The starting design is a 64-residue minibinder that lays two helices against small ribosomal subunit protein uS2.

Target sequence: MRDLTIEELLDAGVHYGHQTSRWNPKMKPYILTSRGGIHIINLYKTKQMLEVAYEVTRQAAQKDATILFVGTKKQAKDVIREEAERAHVFYVCERWLGGMLTNFKTIRTSVQRLKELEKMKISGEYKSYTKKEVLKMEKEREKLERNLGGIKDMERLPDLVFLVDQKKEETAVREIKRVGAKLIALTDTNADPDPVDFVIPANDDALKSIRFITALIADAVIEGRQMAAPTSDWEQKEKEEKTEHKEEEKKE

Starting binder: QLEEYEAELRALLARLARLRRQYAEAGGTDPELARQIRETIRESAEVHEKLYIAKQEQERRERQ

Predicted complex (target, then binder):
Amino acid sequence: MRDLTIEELLDAGVHYGHQTSRWNPKMKPYILTSRGGIHIINLYKTKQMLEVAYEVTRQAAQKDATILFVGTKKQAKDVIREEAERAHVFYVCERWLGGMLTNFKTIRTSVQRLKELEKMKISGEYKSYTKKEVLKMEKEREKLERNLGGIKDMERLPDLVFLVDQKKEETAVREIKRVGAKLIALTDTNADPDPVDFVIPANDDALKSIRFITALIADAVIEGRQMAAPTSDWEQKEKEEKTEHKEEEKKE
Amino acid sequence: QLEEYEAELRALLARLARLRRQYAEAGGTDPELARQIRETIRESAEVHEKLYIAKQEQERRERQ
């Protein structure tokens, strides 16, 4: 990870928490000051914990883990989609449907329907339906794409989830915990840090704060995949050597 | 001393918010406002550090 500065975190607005009357007392270790009616987040804690979250993400990506980005808040949804697409990970940005992880089989059925409608559209198969039928199918396809497009190719439950605004996404948090995935979350001063495996104490309202941190986590994915050895030259060479040797042992 | 650092940080962050509004209102290209924003961020980071260190020392003493 590049050297992260407190100035960058301040510039991004990471430090502004919620009003003191709306705080969760469990966030006390991450708050620098609570005077003046607004909490200021301790950015040295944010830096430290963001470095941990970055490294966890990099290692997961290096091992080809299934990674999901989640953020449905208005300020987050475009950032989540853009950064997940850049890092080639799955995402949920329109809304969290109850059961997306805990009822994954049913969700996969809806994903299959989305893929069927896409095939019909591309193949010209829509021409064999009435205009009314095509309108209905397009309406269905658009709804499925908005809700499920980001997990269309997610064939197994995620190993790691990055989430913006855990208070807004309480249902997602419960499901992530239920299925045993690891959770990295932007945890503002009004949220409960207990269910979060890798807390990032940060403002979860400002677009700059969300974008700055989401981009760093996406960078960690990209770095981890670049560090994942392709079937390395030595593995390919070893395979070729074993194939060429007539009397090689068959142990592998 | 903690109260002094807290007051100073709050004043700097309020100034930063004001400068950012002015910068956006001026079209986001005013180089003097950009310079003042960078300077205020630098000052805020310095006070943030002083406050963090002072709080760690206070917590250390209270655990004793």

The binder's first helix reaches from the target's Thr33 and Arg35, past Ile40 and the His15–Tyr16 loop, to Asp11. Its second helix rests on the target's Ile6, Glu7, Asp11, Leu32, Thr33 and Asn42 through Tyr44. All structures and binding effects here are computed predictions, not experimental findings. Each variant is built on the current lead, initially this design, and compared with it.

The binder's Arg20, on the first helix, forms a salt bridge with the target's Asp11 and hydrogen-bonds to its backbone, close to the like charge of target Lys208. Does tryptophan's smaller aromatic relative, tyrosine, in place of Arg20 tend to improve or spoil predicted binding?

Result: It is predicted to spoil it badly. The variant has no reliable placement on the target, so its contacts cannot explain why.

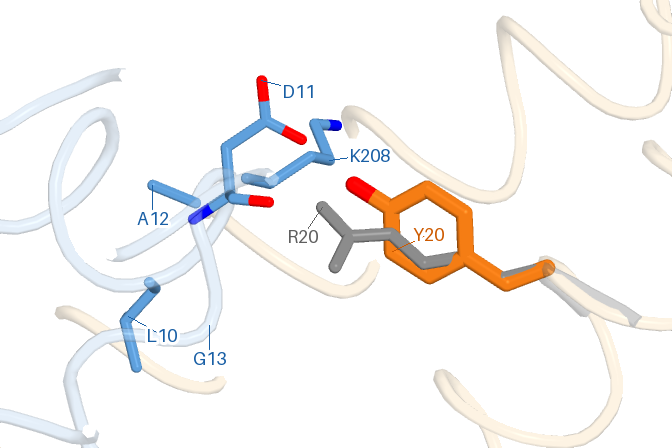
Tyrosine (orange) in place of Arg20 (gray), overlaid on the earlier pose, with target residues including Asp11 and Lys208 in blue. Each close-up shows one of several predicted models, with close polar atoms joined by dashes; the text follows the consensus of the predictions, so the two can differ.

How does asparagine in place of Arg20, the same partner of target Asp11, alter the interaction?

Result: The modelled interaction is essentially unaltered. Asn20 keeps no lasting contact with the target, which suggests that the salt bridge is dispensable. Arginine stays.

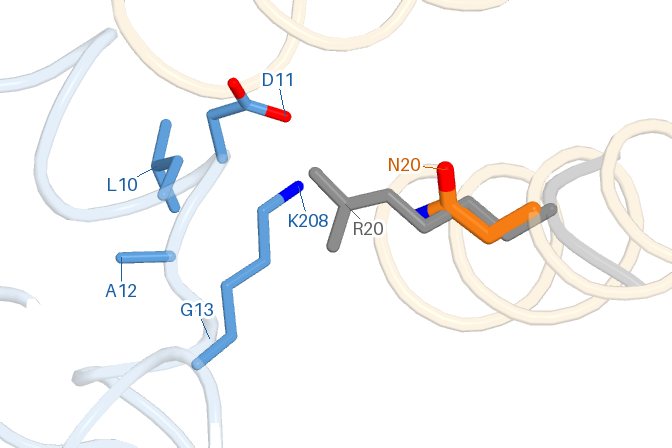
Asparagine in place of Arg20, with the target's Asp11 and Lys208.

In the binder, Arg10 rests on target Arg35, while Leu13 touches target His15 and Ile40 and makes a backbone hydrogen bond to Tyr16. Binder Arg20 pairs with target Asp11, and binder Ser44 grazes target Leu10. Would glutamine in place of Arg10, methionine in place of Leu13, alanine in place of Arg20 and threonine in place of Ser44 make it bind any differently?

Result: Yes, much more weakly, by prediction. Gln10 hydrogen-bonds to the target's Arg35 backbone and touches Ile38, Met13 lies against His15, Tyr16 and Ile40, and Thr44 meets Leu10, while Ala20 loses contact. These contacts do not explain the loss, and no single edit can be blamed.

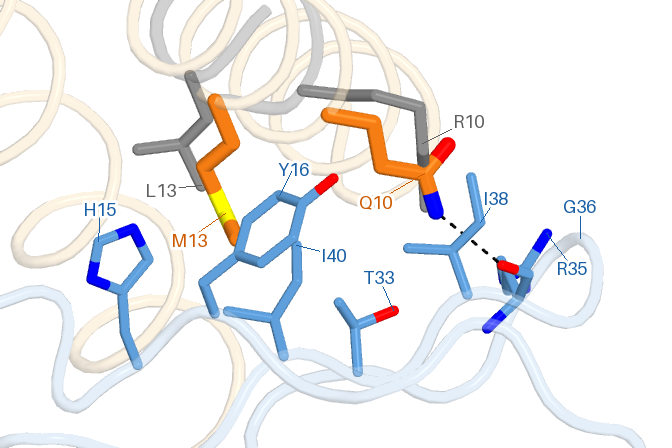
Methionine in place of Leu13 and glutamine in place of Arg10, with the target's His15, Tyr16, Arg35, Ile38 and Ile40.

Arg42, on the binder's second helix, leans on the target's Glu7. Is glutamate in place of Arg42 a gain, a loss or a wash?

Result: A large predicted loss. Glu42 hardly reaches Glu7, and the two negative charges probably repel each other.

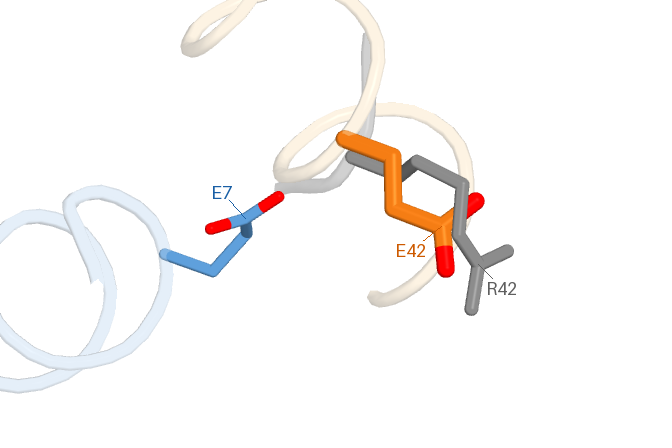
Glutamate in place of Arg42, with the target's Glu7.

The binder's Arg10, on the first helix, touches only the target's Arg35. What is the verdict on phenylalanine in place of Arg10: tighter, looser or the same?

Result: Tighter in the model, and this variant becomes the current lead. Phe10 spreads across the target's Thr33, Ser34, Arg35 and Ile40. The ring likely covers these strand residues better, and it also removes a positive charge from beside another.

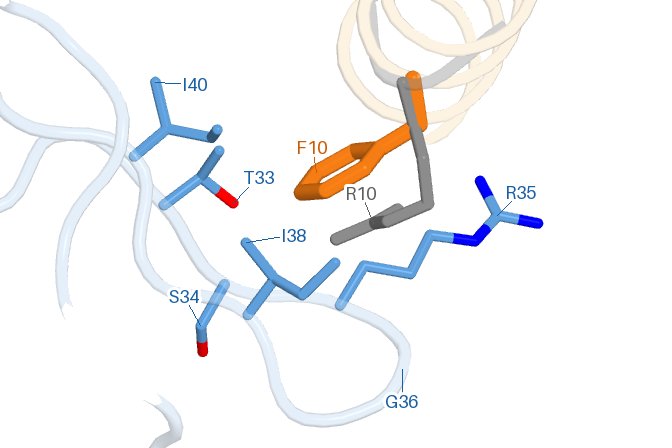
Phenylalanine in place of Arg10, with the target's Thr33, Ser34, Arg35 and Ile40.

One helical turn along, the binder's Leu13 sits against the target's His15 and Ile40. Would valine in place of Leu13 be an upgrade?

Result: No, more of a wash in predicted binding, so leucine stays. Val13 touches the target's Tyr16 instead, perhaps trading one modest nonpolar contact for another.

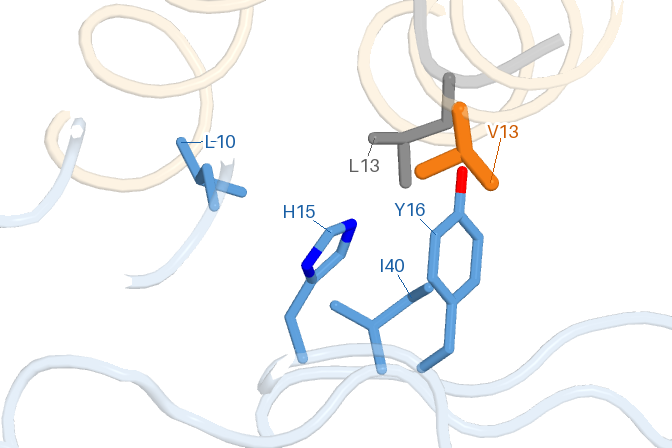
Valine in place of Leu13, with the target's His15, Tyr16 and Ile40.

His48, on the binder's second helix, nestles among the target's Leu32, Asn42, Leu43 and Tyr44 and hydrogen-bonds to the Leu43 backbone. Does methionine in place of His48 tend to improve or spoil binding?

Result: It seems to do neither in the model, and is not kept. Met48 touches only Leu32 and Leu43, without the hydrogen bond, and binder Ala45 loses contact with target Glu7. A better match to the nonpolar leucines may offset these losses.

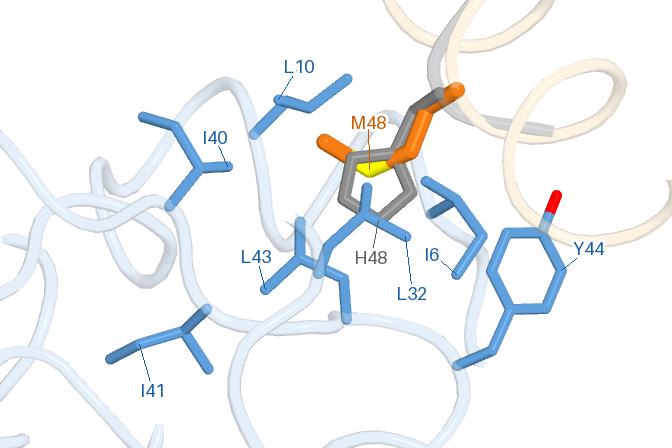
Methionine in place of His48, with the target's Leu32, Leu43 and Tyr44.

The binder's Glu6 hydrogen-bonds to target Thr33, its Phe10 covers the adjoining strand surface, its Arg20 pairs with target Asp11, and its His48 sits by target Leu32 and Leu43. How do arginine in place of Glu6, valine in place of Phe10, methionine in place of Arg20 and glutamate in place of His48 alter the interaction?

Result: The predicted interaction is greatly diminished, and no trustworthy bound arrangement emerges. Losing the phenylalanine ring and putting a charge beside leucines are plausible causes, but the edits cannot be separated.

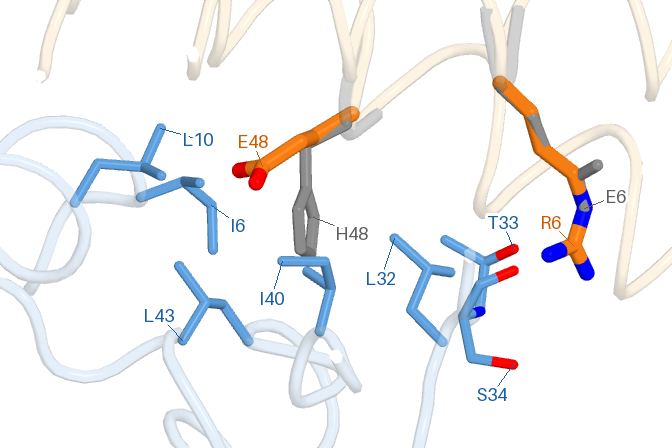
Glutamate in place of His48 and arginine in place of Glu6, overlaid on the earlier pose, with the target's Leu32, Thr33 and Leu43.

Leu9, on the binder's first helix, just brushes the target's Leu32 and Ile40. Would aspartate in place of Leu9 leave binding any different?

Result: Yes, it is computed to be far weaker. Asp9 skims the target's Thr33 and Ile40, while binder Ala45 parts from target Glu7 and binder His48 from target Asn42. Aspartate is charged and a poor helix former, so it may unsettle the way the binder's helices sit.

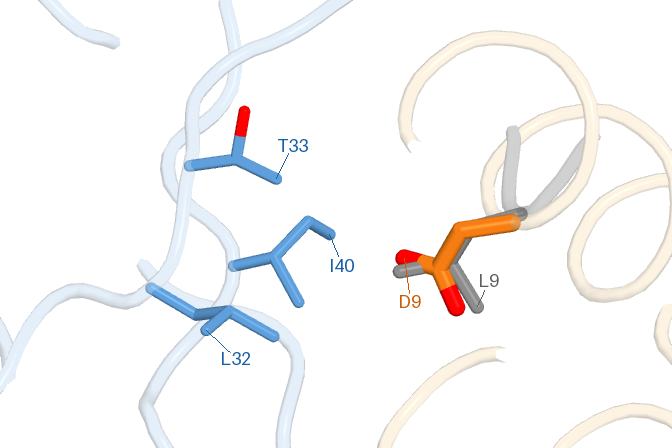
Aspartate in place of Leu9, with the target's Leu32, Thr33 and Ile40.

The binder's His48 still touches the target's Leu32 and Asn42 through Tyr44, with its hydrogen bond to the Leu43 backbone. Is phenylalanine in place of His48 a gain, a loss or a wash?

Result: A predicted gain, and Phe48 joins Phe10 in the current lead. The ring gives up the hydrogen bond but keeps those neighbours and adds the target's Ile6, Leu10 and Ile40, although binder Leu13 slips off Ile40. Since methionine brought no gain, this hydrophobic patch seems to reward a broad, nonpolar ring.

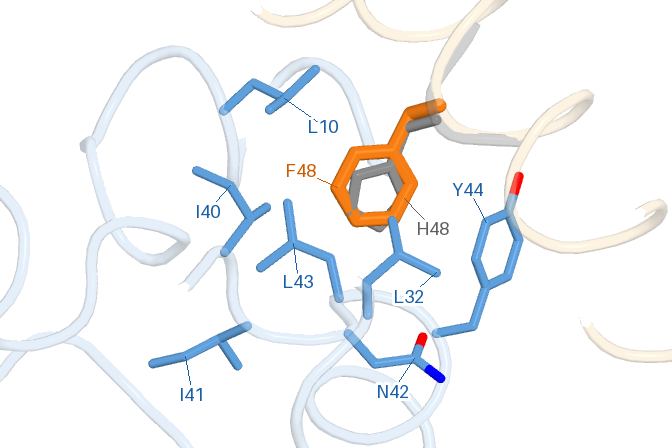
Phenylalanine in place of His48, with the target's Leu10, Leu32, Ile40, Leu43 and Tyr44.

Ala7, on the binder's first helix, scarcely meets the target's Arg35. With aspartate in place of Ala7, is binding tighter, looser or the same?

Result: About the same by prediction, so alanine stays. Asp7 forms a salt bridge with Arg35, while binder Glu6 loses its packing against target Thr33. The two changes may cancel, or competition from water may leave the bridge worth little.

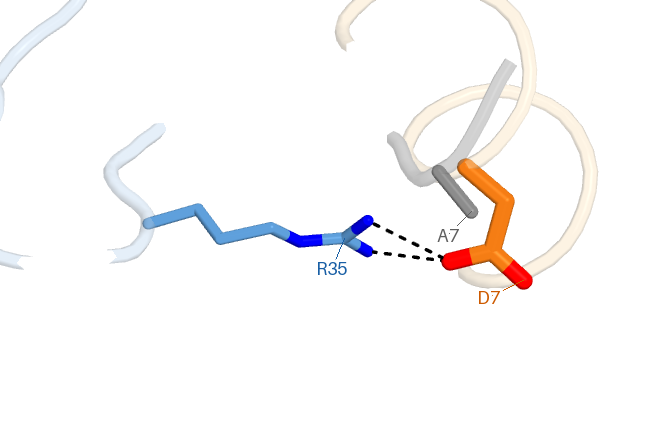
Aspartate in place of Ala7, with the target's Arg35.

In the current lead, Leu13 rests only on the target's His15. Would serine in place of Leu13 be an upgrade?

Result: No, a predicted downgrade. Ser13 hydrogen-bonds to the target's Tyr16, but binder Arg20 stops packing against target Asp11, and binder Ala45 and Phe48 both leave target Ile6. Given that valine was tolerated, some nonpolar bulk here probably helps seat the binder.

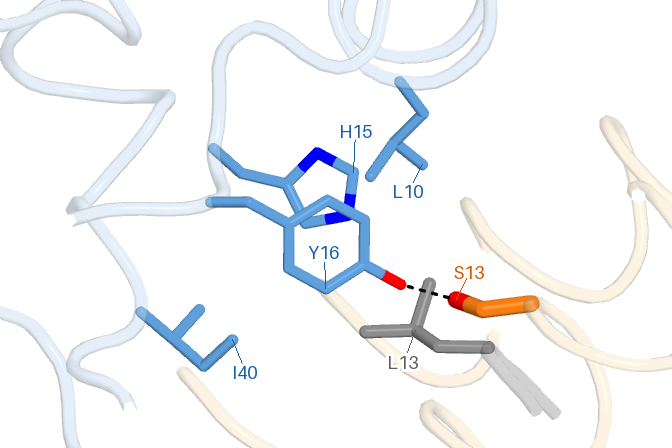
Serine in place of Leu13, with the target's His15, Tyr16 and Ile40.

The binder's Leu13 touches target His15, and its Arg20 pairs with target Asp11. On the second helix, its Ile41 meets target Glu7 and Asp11, and its Glu49 meets target Tyr44. Do phenylalanine in place of Leu13, tyrosine in place of Arg20, leucine in place of Ile41 and arginine in place of Glu49 tend to improve or spoil binding?

Result: They improve predicted binding, and all four enter the current lead. Phe13 contacts the target's Leu10, His15, Tyr16 and Ile40, and Tyr20 hydrogen-bonds to target Asp11. Leu41 lies against target Leu10 and Asp11, and Arg49 against target Tyr44. Wider nonpolar coverage may be responsible, though no edit can be credited individually. Tyr20 was very damaging alone in the starting design, so its effect may depend on its surroundings.

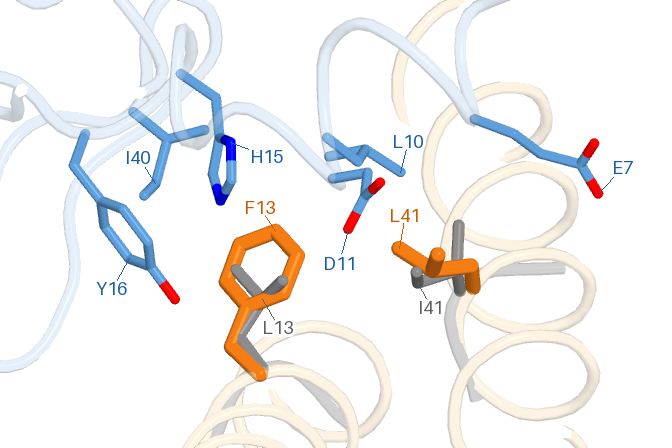
Phenylalanine in place of Leu13 and leucine in place of Ile41, with the target's Leu10, Asp11, His15, Tyr16 and Ile40.

The binder's Phe10 now covers target Arg35 and Ile40, and its Ala45 fits against target Ile6 and Glu7. Its Arg49 and Tyr52 share target Tyr44, with Tyr52 also reaching Leu32 and Asn42. How do aspartate in place of Phe10, tyrosine in place of Ala45, methionine in place of Arg49 and isoleucine in place of Tyr52 alter the interaction?

Result: The computed interaction is sharply diminished, and the binder's position becomes uncertain. Removing the helpful Phe10 ring or crowding the alanine's space could each contribute, but neither is tested alone.

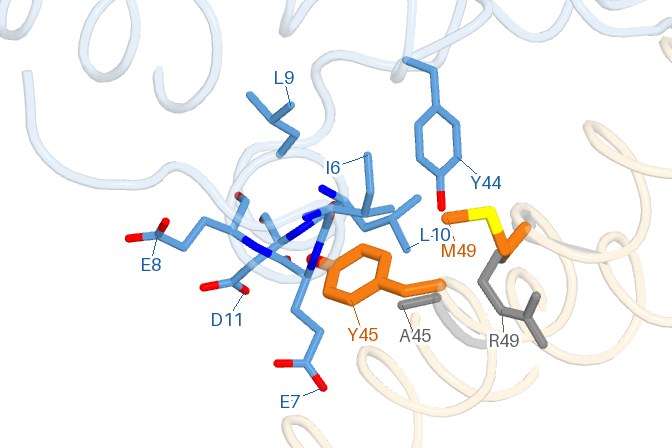
Tyrosine in place of Ala45 and methionine in place of Arg49, overlaid on the earlier pose, with the target's Ile6, Glu7 and Tyr44.

The binder's Ala7 grazes target Arg35, and its Phe13 spans target Leu10, His15, Tyr16 and Ile40. Its Phe48 covers the hydrophobic patch, and its Tyr52 touches target Leu32, Asn42 and Tyr44. Would aspartate in place of Ala7, leucine in place of Phe13, histidine in place of Phe48 and phenylalanine in place of Tyr52 make it bind any differently?

Result: Yes, it is expected to bind far more weakly. Asp7 makes a salt bridge to target Arg35, and His48 regains its bond to the target's Leu43 backbone. However, Leu13 gives up target Leu10 and Tyr16, His48 gives up Ile6 and Leu10, and Phe52 gives up Leu32. The polar gains apparently cannot repay the lost packing.

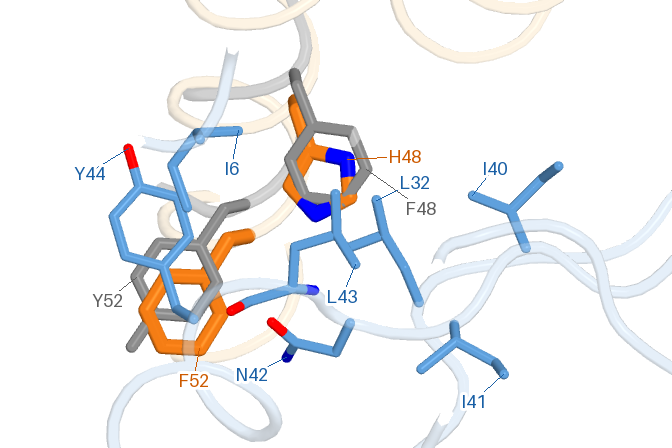
Histidine in place of Phe48 and phenylalanine in place of Tyr52, with the target's Ile6, Leu32, Asn42, Leu43 and Tyr44.

The binder's Arg42 still leans on the target's Glu7. Is histidine in place of Arg42 a gain, a loss or a wash?

Result: A wash in the model, and arginine stays. His42 hydrogen-bonds to Glu7. Together with the glutamate variant, this suggests that avoiding a negative charge matters more here than keeping a positive one.

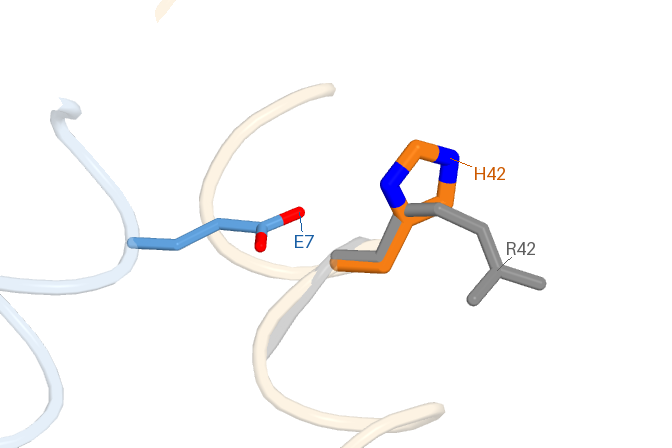
Histidine in place of Arg42, with the target's Glu7.

Leu51, on the binder's second helix, lies against the target's Leu32 and Thr33. Does glutamate in place of Leu51 make binding tighter, looser or the same?

Result: Much looser, by prediction. Glu51 touches the same residues, while binder Glu6 loses its packing on target Thr33. Pressing a charged group against Leu32 probably strips away water without offering a partner in return.

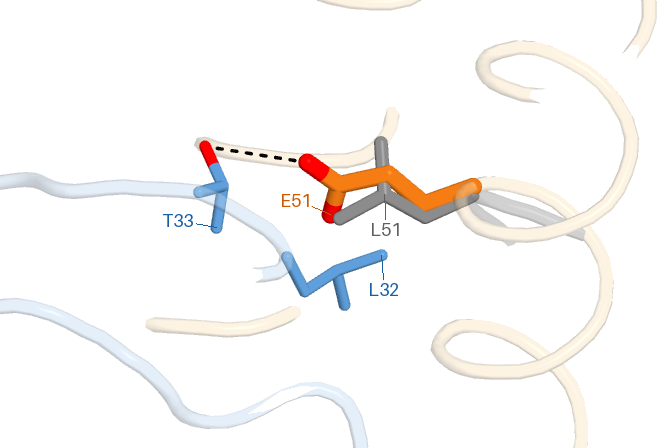
Glutamate in place of Leu51, with the target's Leu32 and Thr33.

The best design overall carries Phe10, Phe13, Tyr20, Leu41, Phe48 and Arg49. It is predicted to bind far better than the start, with a confidently modelled interface.

Final binder: QLEEYEAELFALFARLARLYRQYAEAGGTDPELARQIRETLRESAEVFRKLYIAKQEQERRERQ

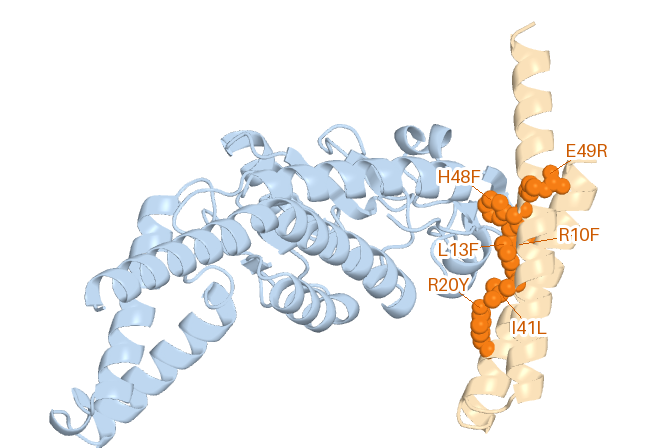
The whole final complex, with the target pale blue, the binder pale orange and the side chains that differ from the start as orange spheres.

Against this target, the predictions favor broad nonpolar coverage. The clearest support is for phenylalanine at binder position 10, over target Arg35 and Ile40, and at position 48, over target Ile6, Leu10, Leu32 and Leu43. Position 13 suits a nonpolar side chain by the target's His15–Tyr16 loop, though binder Phe13, Tyr20, Leu41 and Arg49 are supported only as a group. The predictions also favor keeping leucine at binder positions 9 and 51, and arginine or histidine at 42. The binder's Glu6, Ala45, Tyr52 and Lys55, which hydrogen-bonds to the target's Leu32 backbone, complete the interface, but none is tested alone.

The predictions argue against acidic residues at binder positions 9, 42 and 51, and against serine at 13. Salt bridges to the target's Asp11 or Arg35 appear to add little, and are a poor exchange for hydrophobic packing.